The binder covers a largely hydrophobic surface of its target, an AMP-dependent synthetase/ligase domain-containing protein from Pentapetalae. The surface takes in a β-strand, neighbouring helices and a loop bearing acidic residues. The binder is a 126-residue nanobody, numbered sequentially along its chain and not by an antibody scheme. All structures and binding effects here are computed predictions, not experimental measurements.

Target sequence: MNHLTPNPANSTPLTPLTFLERAAVVYGNSNSILYDTVSFAWSQTHQRCLQLASSLSVLGLGRGHVISVLSPNTPPMYELHFAVPMCGAILNNLNLRLDHHTLSVLLRHSESKLVFVHSSSLTLILRALATFPKTIPRPSLVLITDDDISCFT

Starting nanobody: QVQLQESGGGLVQAGGSLRLSCAASGSTDNILTMGWYRQAPGKEREFVAGINVLGYTNYADSVKGRFTISRDNAKNTVYLQMNSLKPEDTAVYYCAVSNALLRGNLARLAILYDYWGQGTQVTVSS

## Design 1: positions 32 and 100

In p.Leu32Ala/p.Ala100Pro, the binder gives up CDR1 Leu32, which rests on target Ser140, and CDR3 Ala100, which rests on target Leu141. The change is predicted to hurt binding severely relative to the start. No reliable pose emerges, but proline may distort the stretch of CDR3 that pairs with the target strand, and alanine offers less packing than leucine.

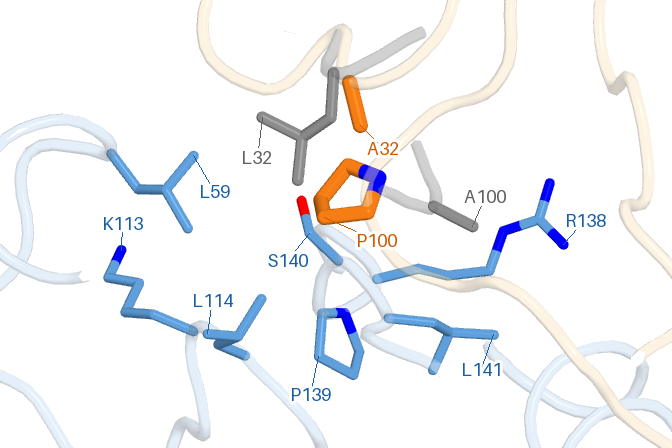
The p.Leu32Ala/p.Ala100Pro variant is overlaid on the earlier pose near target Ser140 and Leu141, with old side chains gray, new ones orange and target residues blue. In every panel, a dashed line is a polar contact in that particular model; the text goes by what most predictions agree on, which may be fewer bonds.

## Design 2: positions 54 and 103

The pair p.Leu54Phe/p.Arg103Gly replaces CDR2 Leu54, which packs against target Val58, Leu59 and Phe152, and CDR3 Arg103, which forms a salt bridge with target Asp148 and hydrogen bonds to the backbone of Phe152 and Thr153. Predicted binding deteriorates, and the binder's placement is uncertain. Phenylalanine may crowd its site, while glycine may loosen the loop.

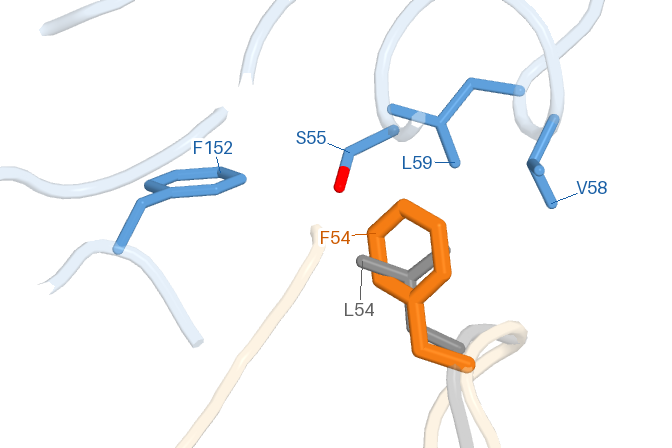
Overlaid on the earlier pose, p.Leu54Phe appears with target Val58, Leu59 and Phe152.

## Design 3: positions 32 and 54

Here p.Leu32Ser/p.Leu54Phe alters the leucine on target Ser140 and the leucine on target Val58, Leu59 and Phe152. This variant is modelled to bind far less tightly than the start, with no dependable pose. Both changes could disturb leucine packing, though their effects cannot be separated.

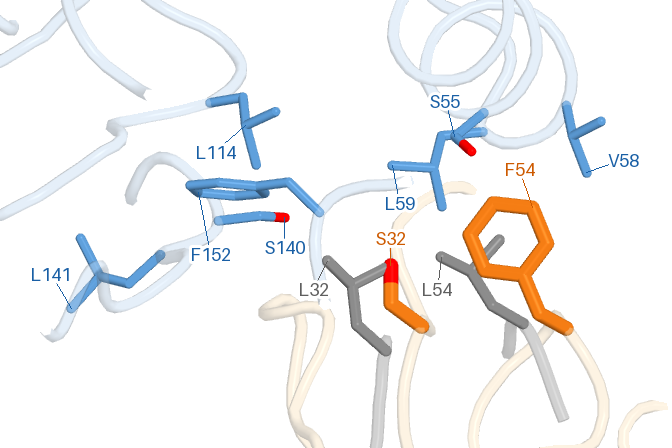
Target Val58, Leu59, Ser140 and Phe152 are drawn with p.Leu32Ser/p.Leu54Phe.

## Design 4: positions 102 and 112

Both substitutions in p.Leu102Phe/p.Leu112Lys lie in CDR3, where Leu102 only grazes target Leu143 and Leu112 sits against the target's helical Leu122 and Leu126. They are expected to weaken binding greatly. New contacts cannot be assigned, but a charged lysine is probably a poor partner for two leucines.

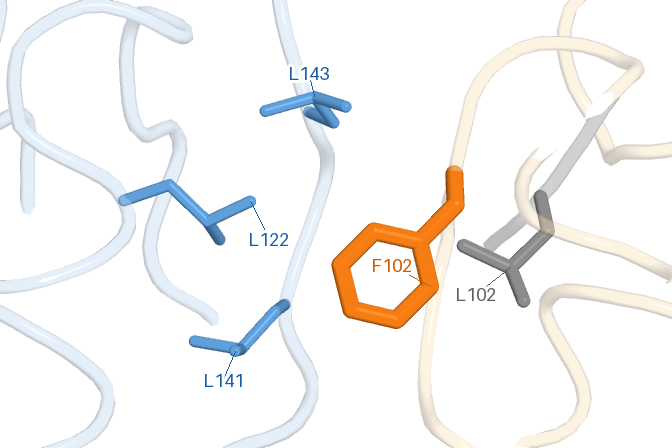
The p.Leu102Phe substitution appears with target Leu122, Leu141 and Leu143.

## Design 5: positions 30 and 112

The pair p.Asn30Tyr/p.Leu112Thr changes CDR1 Asn30, whose backbone hydrogen bonds to target Ser140, and the leucine facing target Leu122 and Leu126. The computation predicts weaker binding and leaves the pose unresolved. Smaller, more polar threonine may cover those leucines poorly, although the tyrosine could also contribute.

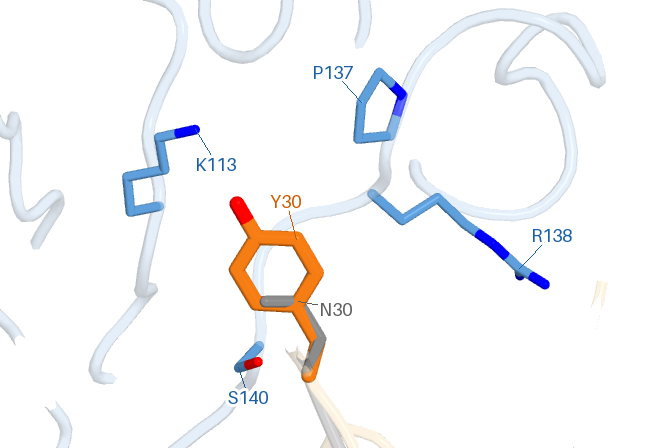
Laid onto the earlier pose, p.Asn30Tyr is shown with target Pro137, Arg138 and Ser140.

## Design 6: positions 103 and 112

With p.Arg103Gly/p.Leu112Phe, the binder exchanges the arginine paired with target Asp148 and the leucine on target Leu122 and Leu126. The change is predicted to hurt binding badly, and no trustworthy pose results. Phenylalanine stays hydrophobic but may have an unsuitable shape, while glycine cannot supply arginine's polar contacts.

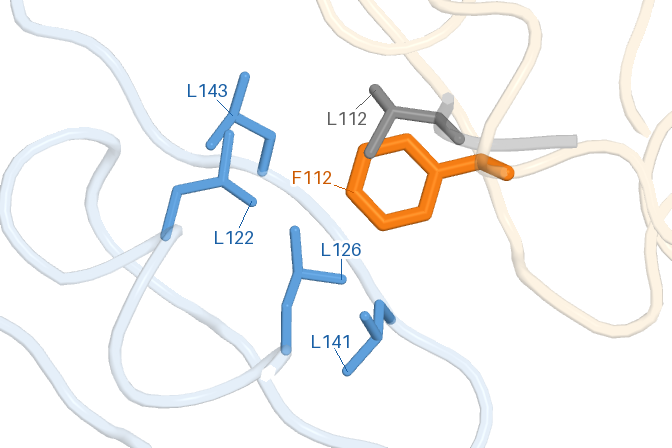
Target Leu122, Leu126, Leu141 and Leu143 accompany p.Leu112Phe.

## Design 7: positions 100 and 103

In p.Ala100Glu/p.Arg103Trp, the residues replaced are the alanine on target Leu141 and the arginine reaching target Asp148, Phe152 and Thr153. Relative to the start, predicted binding deteriorates sharply. The geometry is uncertain, but glutamate would bring charge to a hydrophobic contact, and tryptophan cannot form a salt bridge.

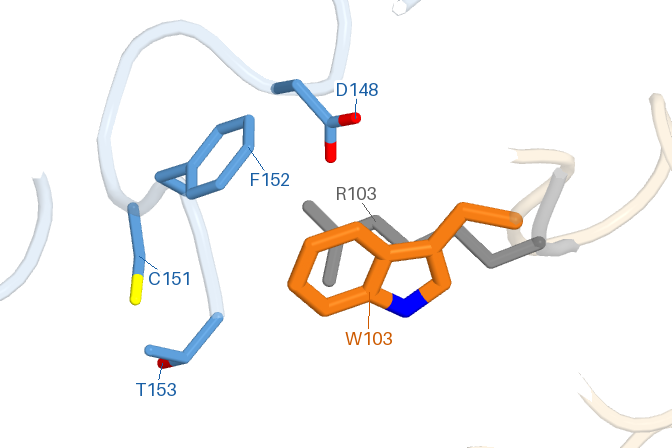
The p.Arg103Trp substitution is overlaid on the earlier pose beside target Asp148, Phe152 and Thr153.

## Design 8: positions 101 and 112

The pair p.Leu101Ile/p.Leu112Ile swaps two binder leucines for their isomer. Leu101 shares a backbone hydrogen bond with target Leu141 and touches Val142 and Phe152, while binder Leu112 meets target Leu122 and Leu126. The swap is expected to weaken binding greatly, with no reliable placement. Since hydrophobicity hardly changes, side-chain branching probably matters at one or both sites.

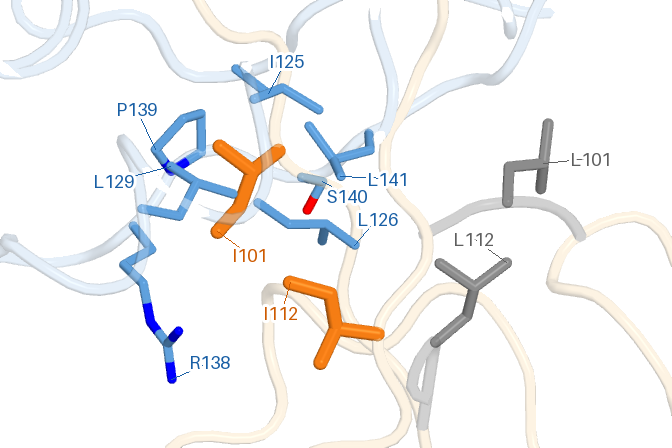
Laid onto the earlier pose, p.Leu101Ile/p.Leu112Ile appears with target Leu126, Ser140 and Leu141.

## Design 9: positions 103 and 106

Here p.Arg103Ile/p.Leu106Phe replaces the partner of target Asp148 along with CDR3 Leu106, which lies against target Leu143. The computation predicts much weaker binding and settles on no clear pose. Isoleucine may suit the acidic loop poorly, but this pair alone cannot show which substitution is responsible.

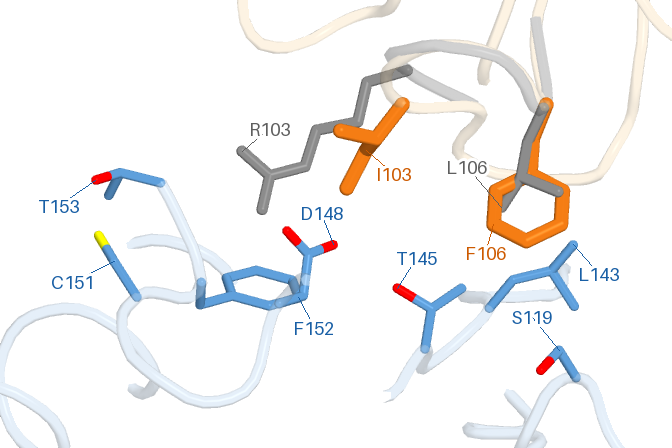
The p.Arg103Ile/p.Leu106Phe variant is overlaid on the earlier pose with target Leu143, Thr145 and Asp148.

## Design 10: positions 100 and 101

The pair p.Ala100Ile/p.Leu101Trp enlarges the alanine on target Leu141 and the leucine on target Val142 and Phe152. The change is predicted to hurt binding, so the start remains the best design so far. Contacts are unresolved, though added bulk could hold the two backbones apart.

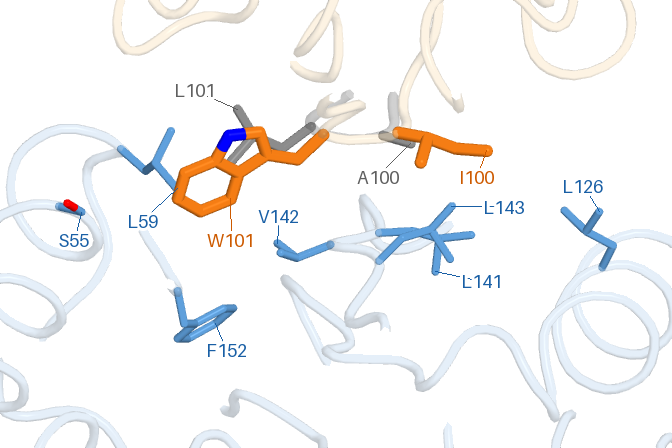
Target Leu141, Val142 and Phe152 are shown with p.Ala100Ile/p.Leu101Trp.

## Design 11: positions 106 and 108

In p.Leu106Phe/p.Arg108Tyr, aromatic residues replace the leucine on target Leu143 and CDR3 Arg108, which has no lasting target contact. This variant is modelled to bind more tightly than the start, and both substitutions are carried forward.

Binder Phe106 packs against target Ser119, Leu143 and Thr145, whereas Tyr108 still makes no consistent contact. The ring's broader coverage is a plausible explanation, although neither substitution is tested alone. Design 9 also contains Phe106, which suggests that its loss involves Ile103.

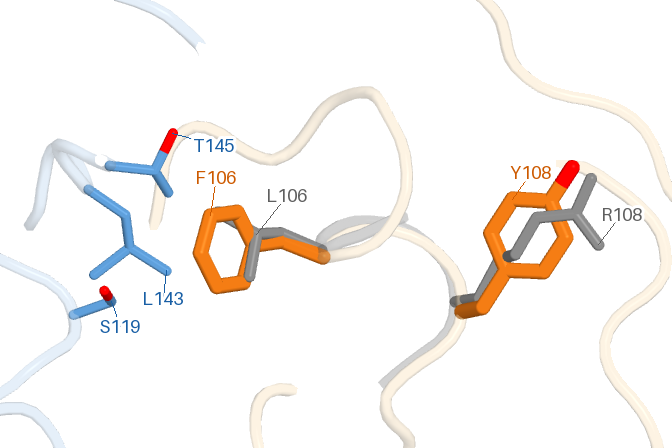
The p.Leu106Phe/p.Arg108Tyr pair is drawn with target Ser119, Leu143 and Thr145.

## Design 12: positions 111 and 113

Built on design 11, p.Ile111Phe/p.Tyr113Trp enlarges two CDR3 residues that do not steadily touch the target. It is expected to weaken binding greatly and yields no dependable pose. The contacts do not explain this loss; a change in loop shape is one possibility.

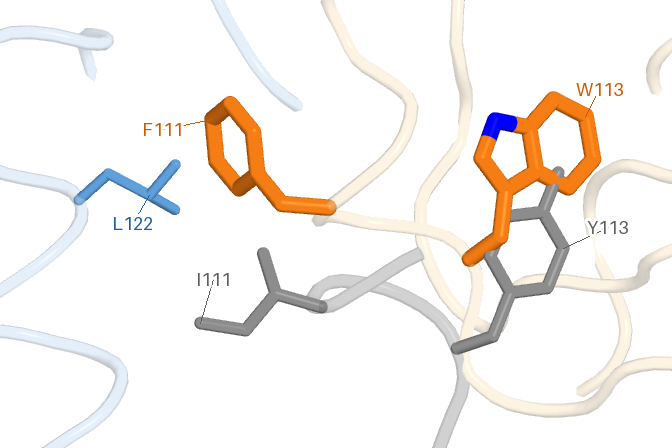
Target Leu122 is shown with p.Ile111Phe/p.Tyr113Trp.

## Design 13: positions 105 and 111

Also built on design 11, p.Asn105Arg/p.Ile111Phe changes two CDR3 residues lacking stable target contacts. The computation predicts stronger binding, and this becomes the best design so far.

Binder Arg105 forms a salt bridge with target Asp147, and binder Phe111 rests on target Leu122. Either contact or both could account for the gain. Because Phe111 is accommodated here, the loss in design 12 probably involves Trp113, alone or in combination with it.

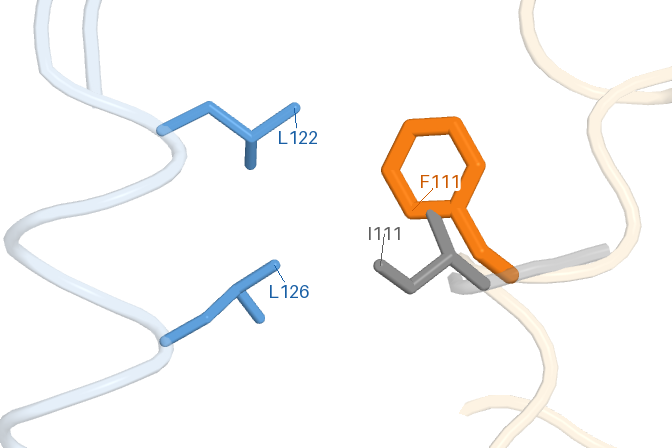
The p.Ile111Phe substitution appears with target Leu122 and Leu126.

## Design 14: positions 54 and 111

The pair p.Leu54Ile/p.Phe111Leu replaces the leucine now on target Val58 and Phe152 and the ring on target Leu122. Relative to design 13, predicted binding deteriorates sharply.

The binder adopts a different pose, in which Ile54 has no steady contact and Leu111 packs against target Leu141 and Leu143, sharing a backbone hydrogen bond with Leu141. These new contacts probably reflect the loss of the earlier fit and do not make up for it.

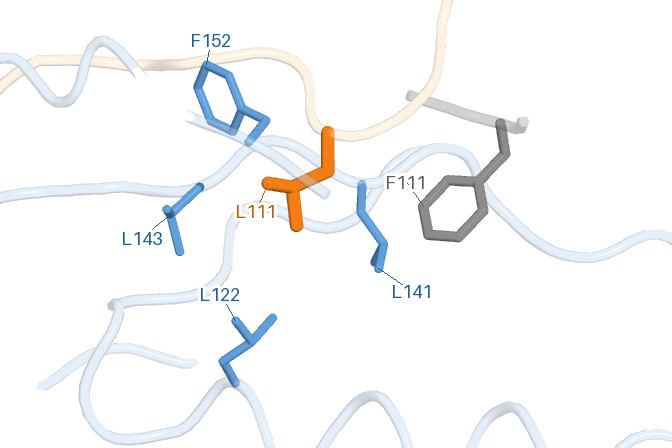
With the old binder laid onto the new pose, p.Phe111Leu is shown with target Leu122, Leu141 and Leu143.

## Design 15: positions 30 and 103

The pair p.Asn30Gly/p.Arg103Gln again starts from design 13. There, binder Asn30 hydrogen bonds to target Ser140 and the Arg138 backbone. Binder Arg103 pairs with target Asp148, bonds to the Ser150 and Cys151 backbone, and lies against Cys151 and Phe152. The variant is modelled to bind about as tightly as design 13 and is not carried forward.

Binder Gly30 keeps the backbone bond to target Ser140, and binder Gln103 bonds to the backbone of target Thr153. The Asp148 salt bridge thus appears dispensable in this background, perhaps because glutamine still reaches the loop.

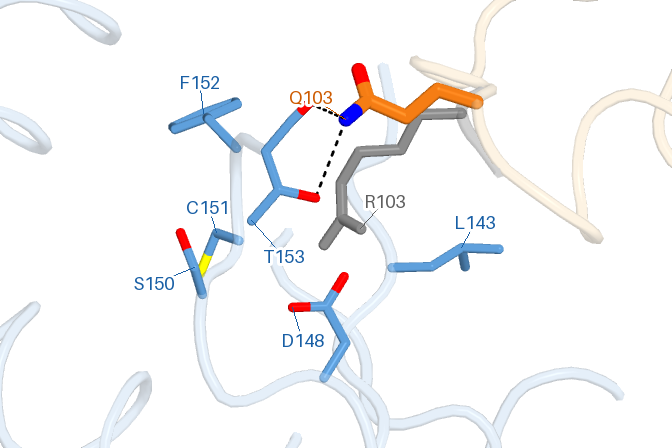
Target Asp148, Cys151, Phe152 and Thr153 are drawn with p.Arg103Gln.

## What the predictions favor

Design 13 is the best overall, carrying p.Asn105Arg/p.Leu106Phe/p.Arg108Tyr/p.Ile111Phe. Its predicted binding is far better than that of the start, with moderate confidence in the modelled interface.

Final nanobody: QVQLQESGGGLVQAGGSLRLSCAASGSTDNILTMGWYRQAPGKEREFVAGINVLGYTNYADSVKGRFTISRDNAKNTVYLQMNSLKPEDTAVYYCAVSNALLRGRFAYLAFLYDYWGQGTQVTVSS

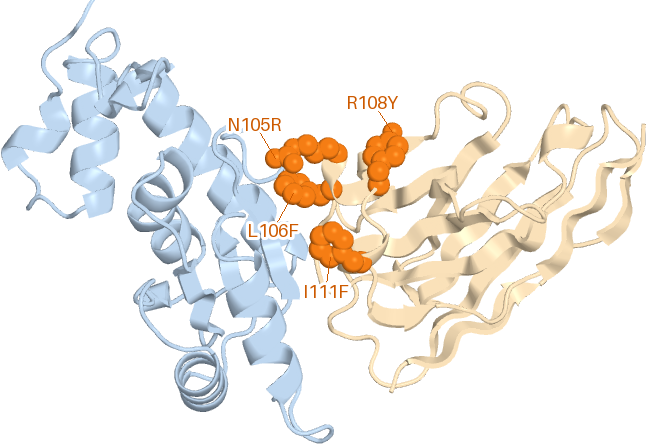
The whole final complex shows the target in pale blue, the binder in pale orange and the side chains that differ from the start as orange spheres.

The predictions favor a binder whose Asn99 and Leu101 pair backbone to backbone with target Leu141, with a small alanine between them. Around this core they favor keeping binder leucines at 32, 54, 101 and 112, with phenylalanine at 106 over target Leu143 and Thr145, and at 111 against target Leu122. The target's acidic loop suits arginine at binder position 105 and a long hydrogen-bond donor, arginine or glutamine, at 103.

The predictions argue against proline, charge or bulk at binder position 100, glycine or hydrophobic residues at 103, and tryptophan at 113 alongside Phe111. Even isoleucine is a doubtful replacement for leucine at 54, 101 or 112. Every design changes two residues at once, so each of these single-position preferences remains an inference.